# Fitting a helical minibinder to a PIN domain protein

The starting design is an 85-residue minibinder with two long helices, both lying against its target, a PIN domain-containing protein. Together they cover a largely nonpolar stretch of target helix, and the second also runs past a group of acidic side chains. The structures and binding outcomes described here all come from computation, and none has been measured.

Target sequence: MNGYGHVYVIDNNALSVVNREHRGSDFFKQHCRIPSEVLHEAEGFPDIEELKHLEYPTTVSVLALLTEVMASVPVGDTKLVDLYANLGNADPLVVACALDGQRGDADKLFAPAWTVVSGDKAVQAKATEFGLAVITNQEFLAVLEPGRPDGGD

Starting design: DEFTPEQLRLIDEGEVLVSHLEEVRRRGTGRVEEAEAAGDPARVARAKARLKREADEAAEPVERLIVRIIRVRMREKAEAERRGQ

The predicted pose of the binder on its target:
Amino acid sequence: MNGYGHVYVIDNNALSVVNREHRGSDFFKQHCRIPSEVLHEAEGFPDIEELKHLEYPTTVSVLALLTEVMASVPVGDTKLVDLYANLGNADPLVVACALDGQRGDADKLFAPAWTVVSGDKAVQAKATEFGLAVITNQEFLAVLEPGRPDGGD
Amino acid sequence: DEFTPEQLRLIDEGEVLVSHLEEVRRRGTGRVEEAEAAGDPARVARAKARLKREADEAAEPVERLIVRIIRVRMREKAEAERRGQ
């Protein structure tokens, strides 16, 4: 972990708990990725042009993995689907993007831990099912605070 | 493990829609850059407005496809119920 760290895939909820100082930090720029659909929803942010450099693009690979993630949802379990359809959350897409990054690093001996940031237990459980690291929004904020990131020499 | 024919169709549709969005963004960015190089503020403003409009229009079907992919599980349940339950 310390030699390669994490890549954090974040949604609108995670973006809203961090401030502009956090988003402008070198740590955030190096370690965070934002799905395309999350950036589209964040167009009102004053720093949106800087945030676009952190885009995780919605590629065909991401769409195929989203399909795989949703196929793994048990019949009759609508929580993940209802959250997206009713609240406009991109949470299943966050899982798919993180999974895409992790699988793209599969041949690397020293790859970062692709980490889903979410406070939603259904999202956390799905991410864990696919072998992704998971932290809460509060844990994510703690990683960004001065003196907390493993940025030491 | 294996995608259904409908899931494969949605993924194929995704390839078309994503490629179109990417092309719209590339062409629009090129027009903005040309207008900036020409030093014409009114042309820059029009090129940026066109890029935003066309990119938003091209992105809308991608967003709808994402919703359809997410909801595929509910349709599979309904189809299974019609066949034998």

In the middle of the interface, binder Ile11, Ile66, Ile69 and Ile70 meet a surface that includes target Leu63, Leu66, Thr67 and Met70. Farther out, binder Arg25 and Lys52 form salt bridges with target Glu55 and Glu43, respectively. Each variant is made from the best design so far, called the working design, and compared with it. Mutations are always in the binder, and target residues are labelled as such.

## The second helix and its neighbours

The first variant is D56T. Asp56, on the second helix, sits close to target Glu43, so two negative charges face each other. The mutation is predicted to be deleterious. The variant has no reliable modelled placement, and the starting contacts do not explain why removing an apparent repulsion should hurt.

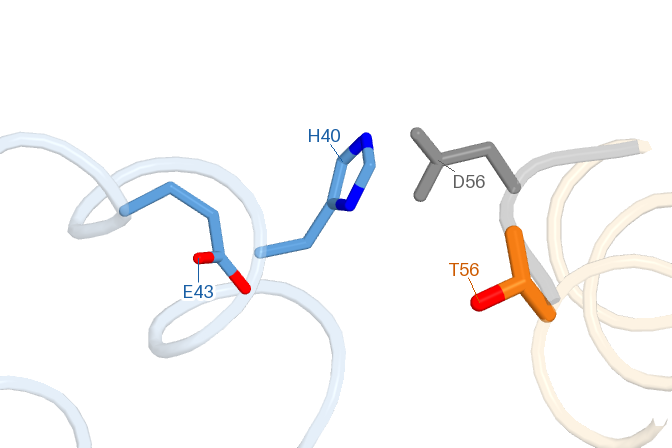
D56T near target His40 and Glu43, with the old side chain in gray, the new one in orange and target residues in blue. Dashes in these pictures mark polar contacts in a single prediction; a bond that most other predictions lack is treated as absent in the text.

I70L and R73M come together. Ile70 rests on target Met70, Tyr84 and Pro92, while Arg73 only grazes target Met70 and Ala71. The result is a predicted loss, with the new contacts left uncertain. Leucine branches farther from the backbone than isoleucine and may fit this spot less well, though either mutation could be responsible.

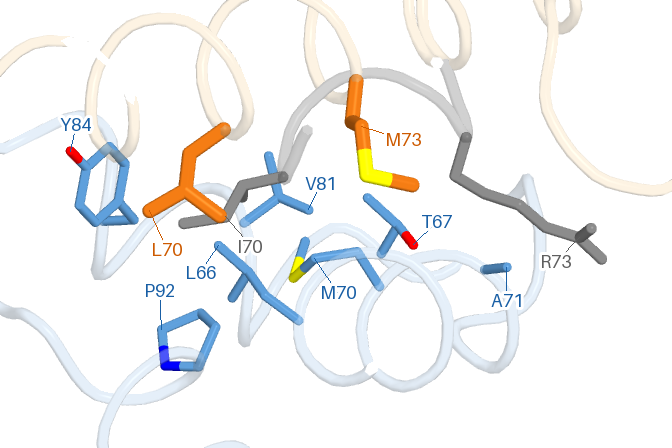
I70L and R73M with target residues including Met70, Ala71, Tyr84 and Pro92.

V18S and I69A shrink one side chain on each helix. Val18 lightly brushes target Thr58 and Leu63, and Ile69 lies against target Leu63, Leu66 and Thr67. A large predicted loss follows, and no dependable complex emerges. Alanine probably leaves a gap in the nonpolar centre, and the polar serine may add to the cost.

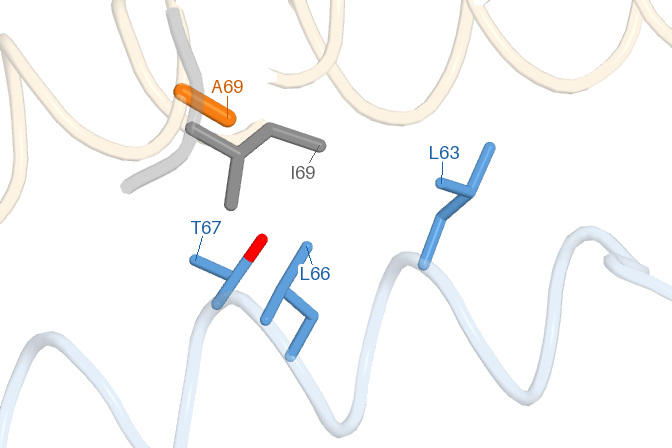
I69A laid onto the earlier design's pose, beside target Leu63, Leu66 and Thr67.

I66W and I70Y enlarge two central side chains. Ile66 contacts target Glu37, Leu63, Leu66 and Leu93, and Ile70 sits one turn along, by target Met70, Tyr84 and Pro92. This pair is predicted to be strongly deleterious. Where the rings would settle is unclear, but they may be too bulky for a surface that accommodates isoleucines.

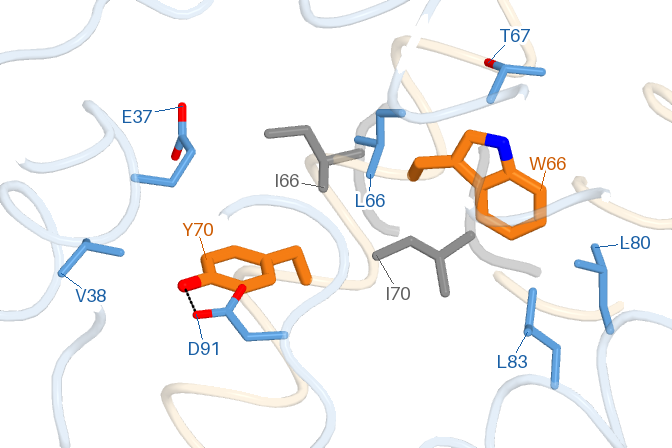
I66W and I70Y with target residues including Glu37, Leu66, Thr67 and Leu83.

## The first helix and the loop before it

F3L replaces the ring that leans on target Thr67, and R25M removes the charge that pairs with target Glu55. Together they bring a large predicted loss, and the binder cannot be placed with confidence. Leucine offers less flat surface than phenylalanine and methionine cannot form a salt bridge, so both are plausible causes.

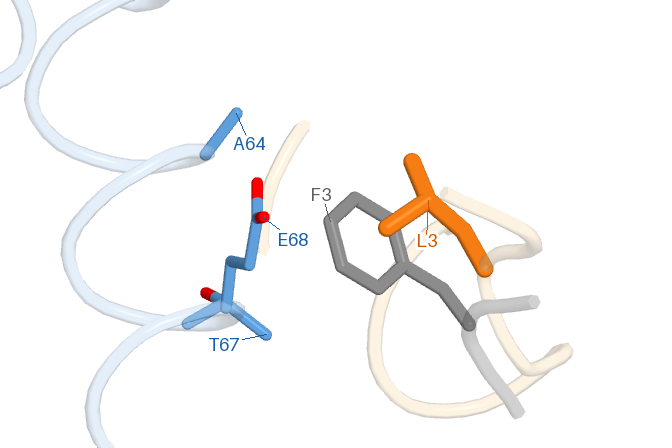
F3L superimposed on the earlier design's pose, with target Ala64, Thr67 and Glu68.

The next variant combines R25K, at the partner of target Glu55, with L65W, where leucine just reaches target Leu63. Again the predicted loss is large, with no trustworthy arrangement to inspect. Lysine keeps the charge but has a shorter reach, and tryptophan may crowd either the interface or the binder's own helices.

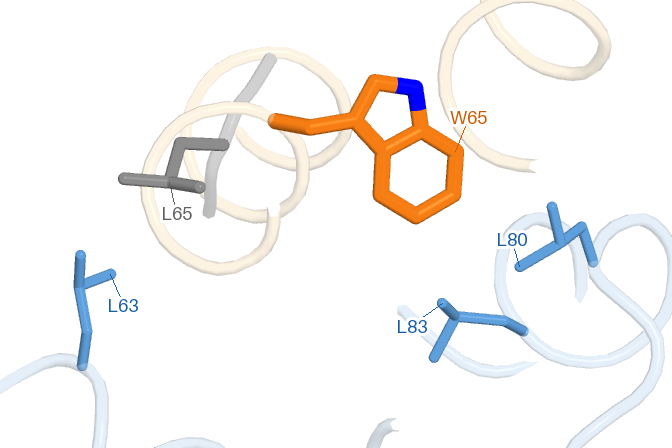
L65W with target Leu63, Leu80 and Leu83.

I11W is paired with V18S. Ile11 sits on target Ala64 and Thr67, and Val18 makes marginal contact with target Thr58 and Leu63. The variant is predicted to be strongly deleterious, and its position on the target is unresolved. Tryptophan may be too large here, but both variants containing V18S fare badly, so the serine is also a suspect.

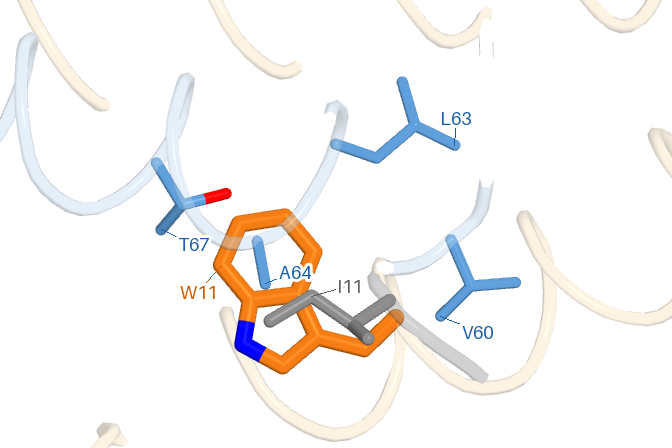
I11W laid onto the earlier design's pose, among target Val60, Leu63, Ala64 and Thr67.

On its own, I11L changes only the branching of the side chain that touches target Ala64 and Thr67. It gives a predicted gain. Leu11 now meets target Leu63 and Ala64, and distant Lys77 picks up a contact with target Gly76. Trading a partly polar threonine neighbour for a leucine probably makes a better hydrophobic match. I11L enters the working design.

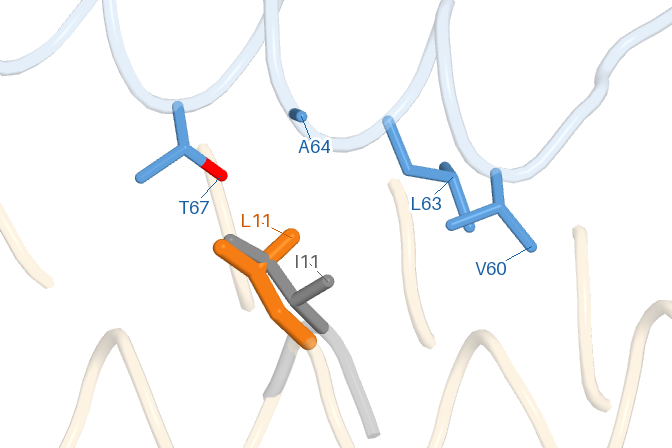
I11L with target Val60, Leu63, Ala64 and Thr67.

## Around the acidic patch and the rim

D1Y and E63R each replace an acidic residue. Asp1 has no lasting contact with the target. Glu63 rests against target His40, and in the starting design it also lies near the like charge of target Glu37. The combination is predicted to be beneficial.

Arg63 packs against both of those target residues, forming a salt bridge to the glutamate and a hydrogen bond to the histidine. Tyr1 covers target Glu68 and Ala71, and Phe3 adds target Ala64, while Lys77 leaves target Gly76. Better charge pairing and extra covered surface could each contribute. Both mutations are carried forward.

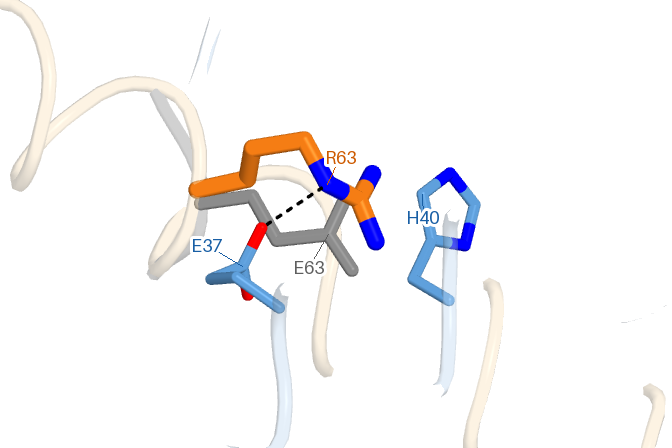
E63R with target Glu37 and His40.

V67A trims a valine that touches target Tyr84. The change is predicted to be neutral. Alanine hardly reaches the tyrosine, which suggests that this contact contributes little. The working design keeps Val67.

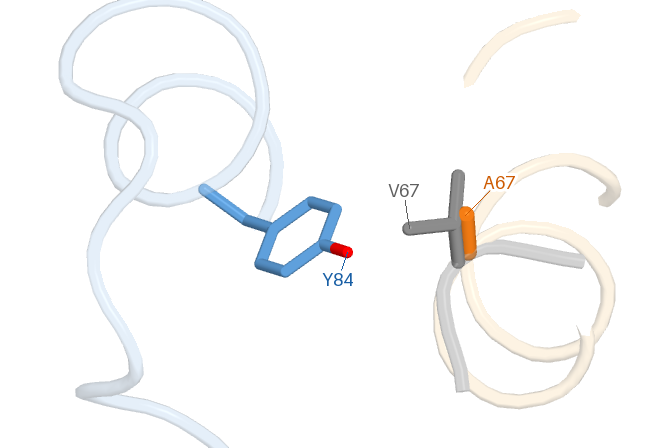
V67A beside target Tyr84.

L11R and K77R introduce two arginines, one where Leu11 meets target Leu63 and Ala64, the other where Lys77 lies on target Val75. This is a predicted loss. Arg11 only skims target Ala64, which Phe3 no longer contacts, and Arg77 makes faint contact with target Gly76 and Thr78. Ile70 gains target Pro92 and Arg73 hydrogen bonds to the backbone of target Ala71, but these do not compensate. A charge at the nonpolar site of position 11 is a likely cost.

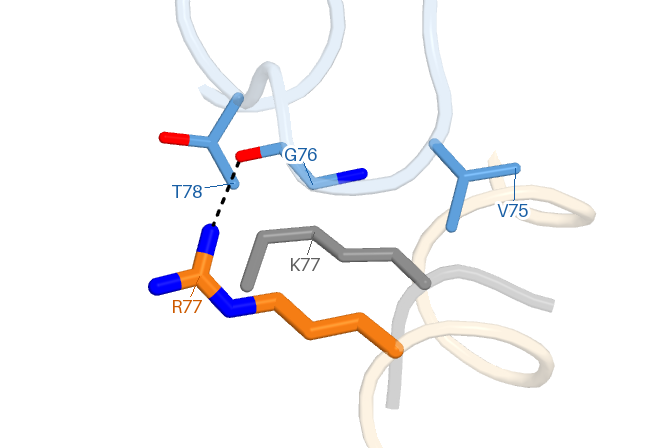
K77R with target Val75, Gly76 and Thr78.

R63E and I70R in effect move an arginine along the second helix. Arg63 engages target Glu37 and His40, while Ile70 now contacts target Leu66, Met70 and Tyr84. The predicted loss is large. Glu63 keeps the hydrogen bond to target His40 and Arg70 takes over the salt bridge to target Glu37, but the nonpolar packing at position 70 disappears, and Ile66 loses its contact with that glutamate. Apparently a relocated salt bridge cannot offset lost packing and a restored negative charge.

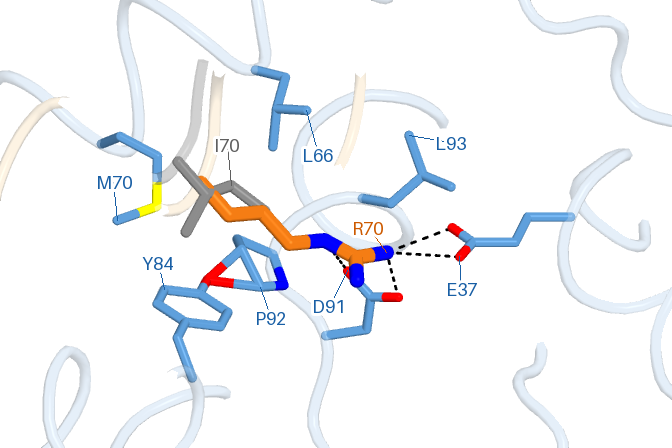
I70R with target residues including Glu37, Leu66, Met70 and Tyr84.

## Along the target's central helix

L11H and I69L alter two neighbours of target Leu63. Leu11 also touches target Ala64, and Ile69 spans target Leu66 and Thr67. The pair is predicted to be deleterious. His11 keeps the same partners, but Leu69 retains only target Leu66. Phe3 loses target Ala64 and Val62 loses target Thr58, while Tyr1 reaches target Ser72 and Phe130 and hydrogen bonds to target Glu129. Poorer central packing, or the polarity of histidine, may outweigh those additions at the edge.

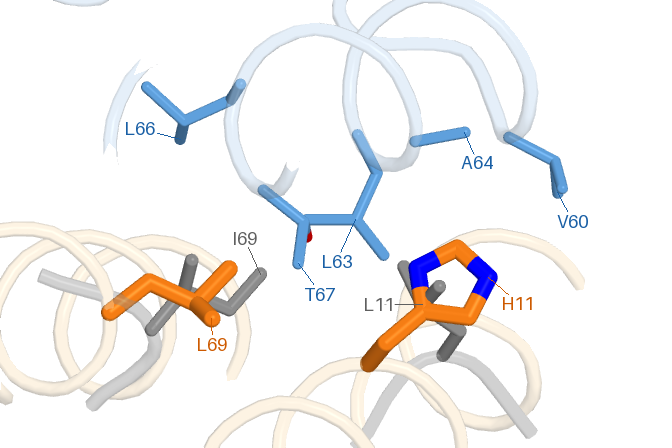
I69L and L11H with target Val60, Leu63, Ala64, Leu66 and Thr67.

Q7A and E15W both fall on the first helix, where Gln7 lies against target Thr67 and Glu15 against target Val60. They produce a predicted loss. Ala7 has no stable contact, although Tyr1 now touches target Thr67. Trp15 sits on target Val60, but Val18 no longer does. The ring may simply displace a neighbour's packing while the alanine gives up a useful contact.

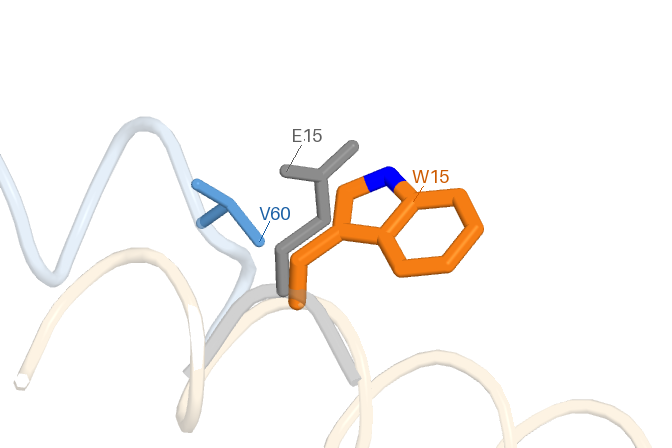
E15W beside target Val60.

V72R and R73V swap adjacent residues. Val72 makes no consistent target contact, and Arg73 leans on target Met70. The swap is predicted to be beneficial. Arg72 stays clear of the target, while Val73 fits against target Thr67, Met70 and Ala71. Ile70 shifts from target Tyr84 to target Leu83, and Met74 loses target Val81. The likely advantage is that a compact nonpolar group faces the target while the charge moves out of the interface. Both mutations join the working design.

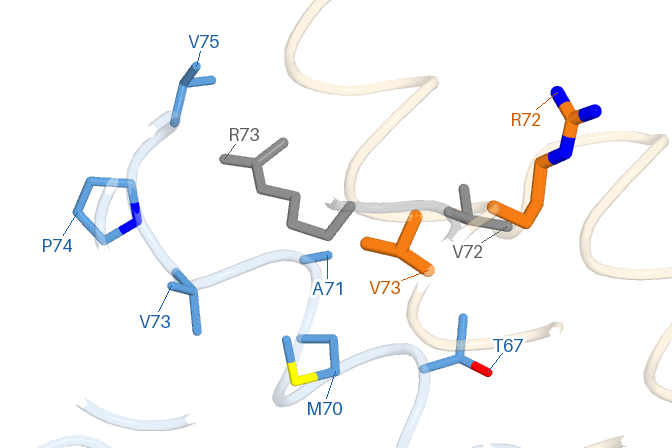
R73V and V72R with target residues including Thr67, Met70 and Ala71.

## The flanks and the second helix's contact face

E81S shortens a side chain near the binder's C terminus that rests on target Val75. The predicted effect is neutral. Serine keeps only a glancing contact, so this peripheral packing seems to matter little. Glu81 stays.

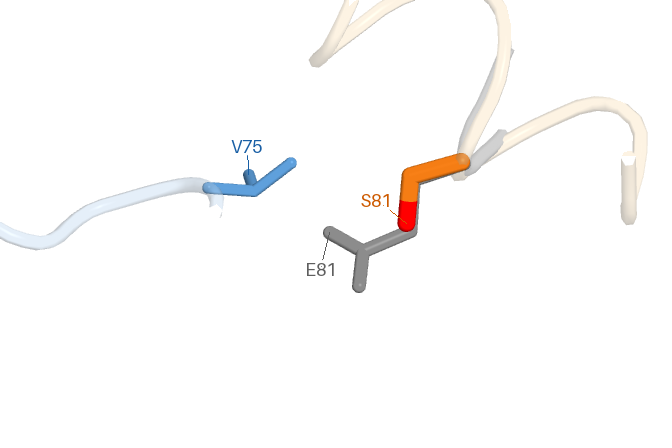
E81S beside target Val75.

G14A and E34A place two alanines in the first helix. Gly14 is just within reach of target Val60 and Leu63, and Glu34 has no regular target partner. The variant is predicted to be neutral. Ala14 makes the same slight contacts and Ala34 remains off the interface, while Ile66 loses target Leu66. Neither alanine appears to add useful surface, and neither is kept.

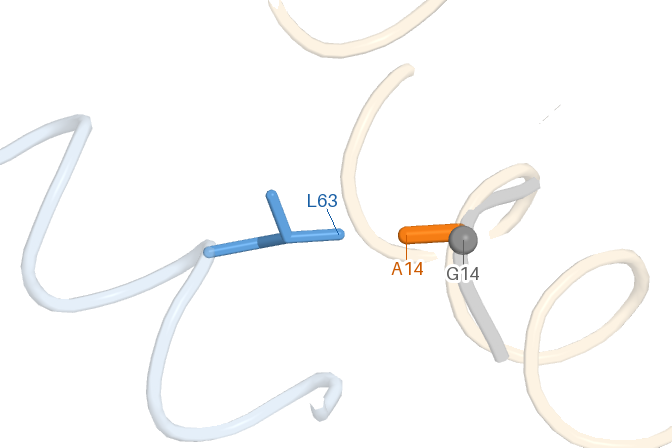
G14A beside target Leu63.

R63Q and V73L change the arginine that engages target Glu37 and His40 and the valine that meets target Thr67, Met70 and Ala71. The outcome is a predicted loss. Gln63 still touches both partners but forms neither the salt bridge nor the hydrogen bond, and Leu73 misses target Ala71. Ile70 and Met74 both gain target Val81, and Lys77 hydrogen bonds to the backbone of target Met70. The missing polar bonds are a plausible cause, though the longer leucine may share the blame.

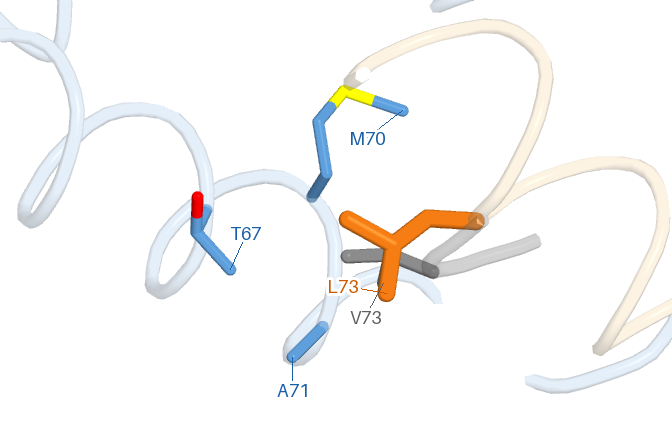
V73L with target Thr67, Met70 and Ala71.

## The interface as a whole

The best design carries D1Y, I11L, E63R, V72R and R73V. It shows a large predicted gain over the start, and its interface is modelled with confidence.

Final design: YEFTPEQLRLLDEGEVLVSHLEEVRRRGTGRVEEAEAAGDPARVARAKARLKREADEAAEPVRRLIVRIIRRVMREKAEAERRGQ

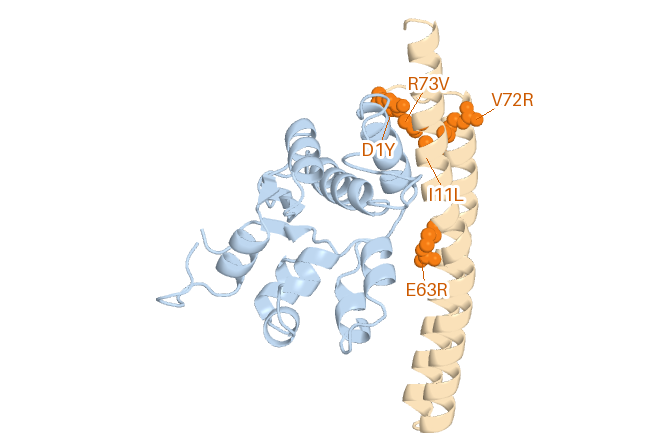
The final complex, with the target in pale blue, the binder in pale orange and the side chains that differ from the start as orange spheres.

The predictions favor medium and small aliphatic side chains against the target helix from Leu63 to Ala71: leucine at binder position 11, isoleucine at 66, 69 and 70, and valine at 73. Beside this core they favor arginine at 63, facing target Glu37 and His40. The best design also has aromatic rings at 1 and 3, keeps Gln7 and Val18 against the target, and retains the salt bridges from Arg25 and Lys52. Of these preferences, only leucine over isoleucine at 11 rests on a single mutation, and Lys52 is never varied.

The predicted losses argue against placing bulky rings, charges or very small side chains in the core, and against replacing Asp56 with threonine. Even exchanging isoleucine and leucine calls for care, since leucine is favored at 11 but accompanies losses at 69 and 70. There is more freedom at 14, 34, 67 and 81, where the small side chains tried leave predicted binding about the same.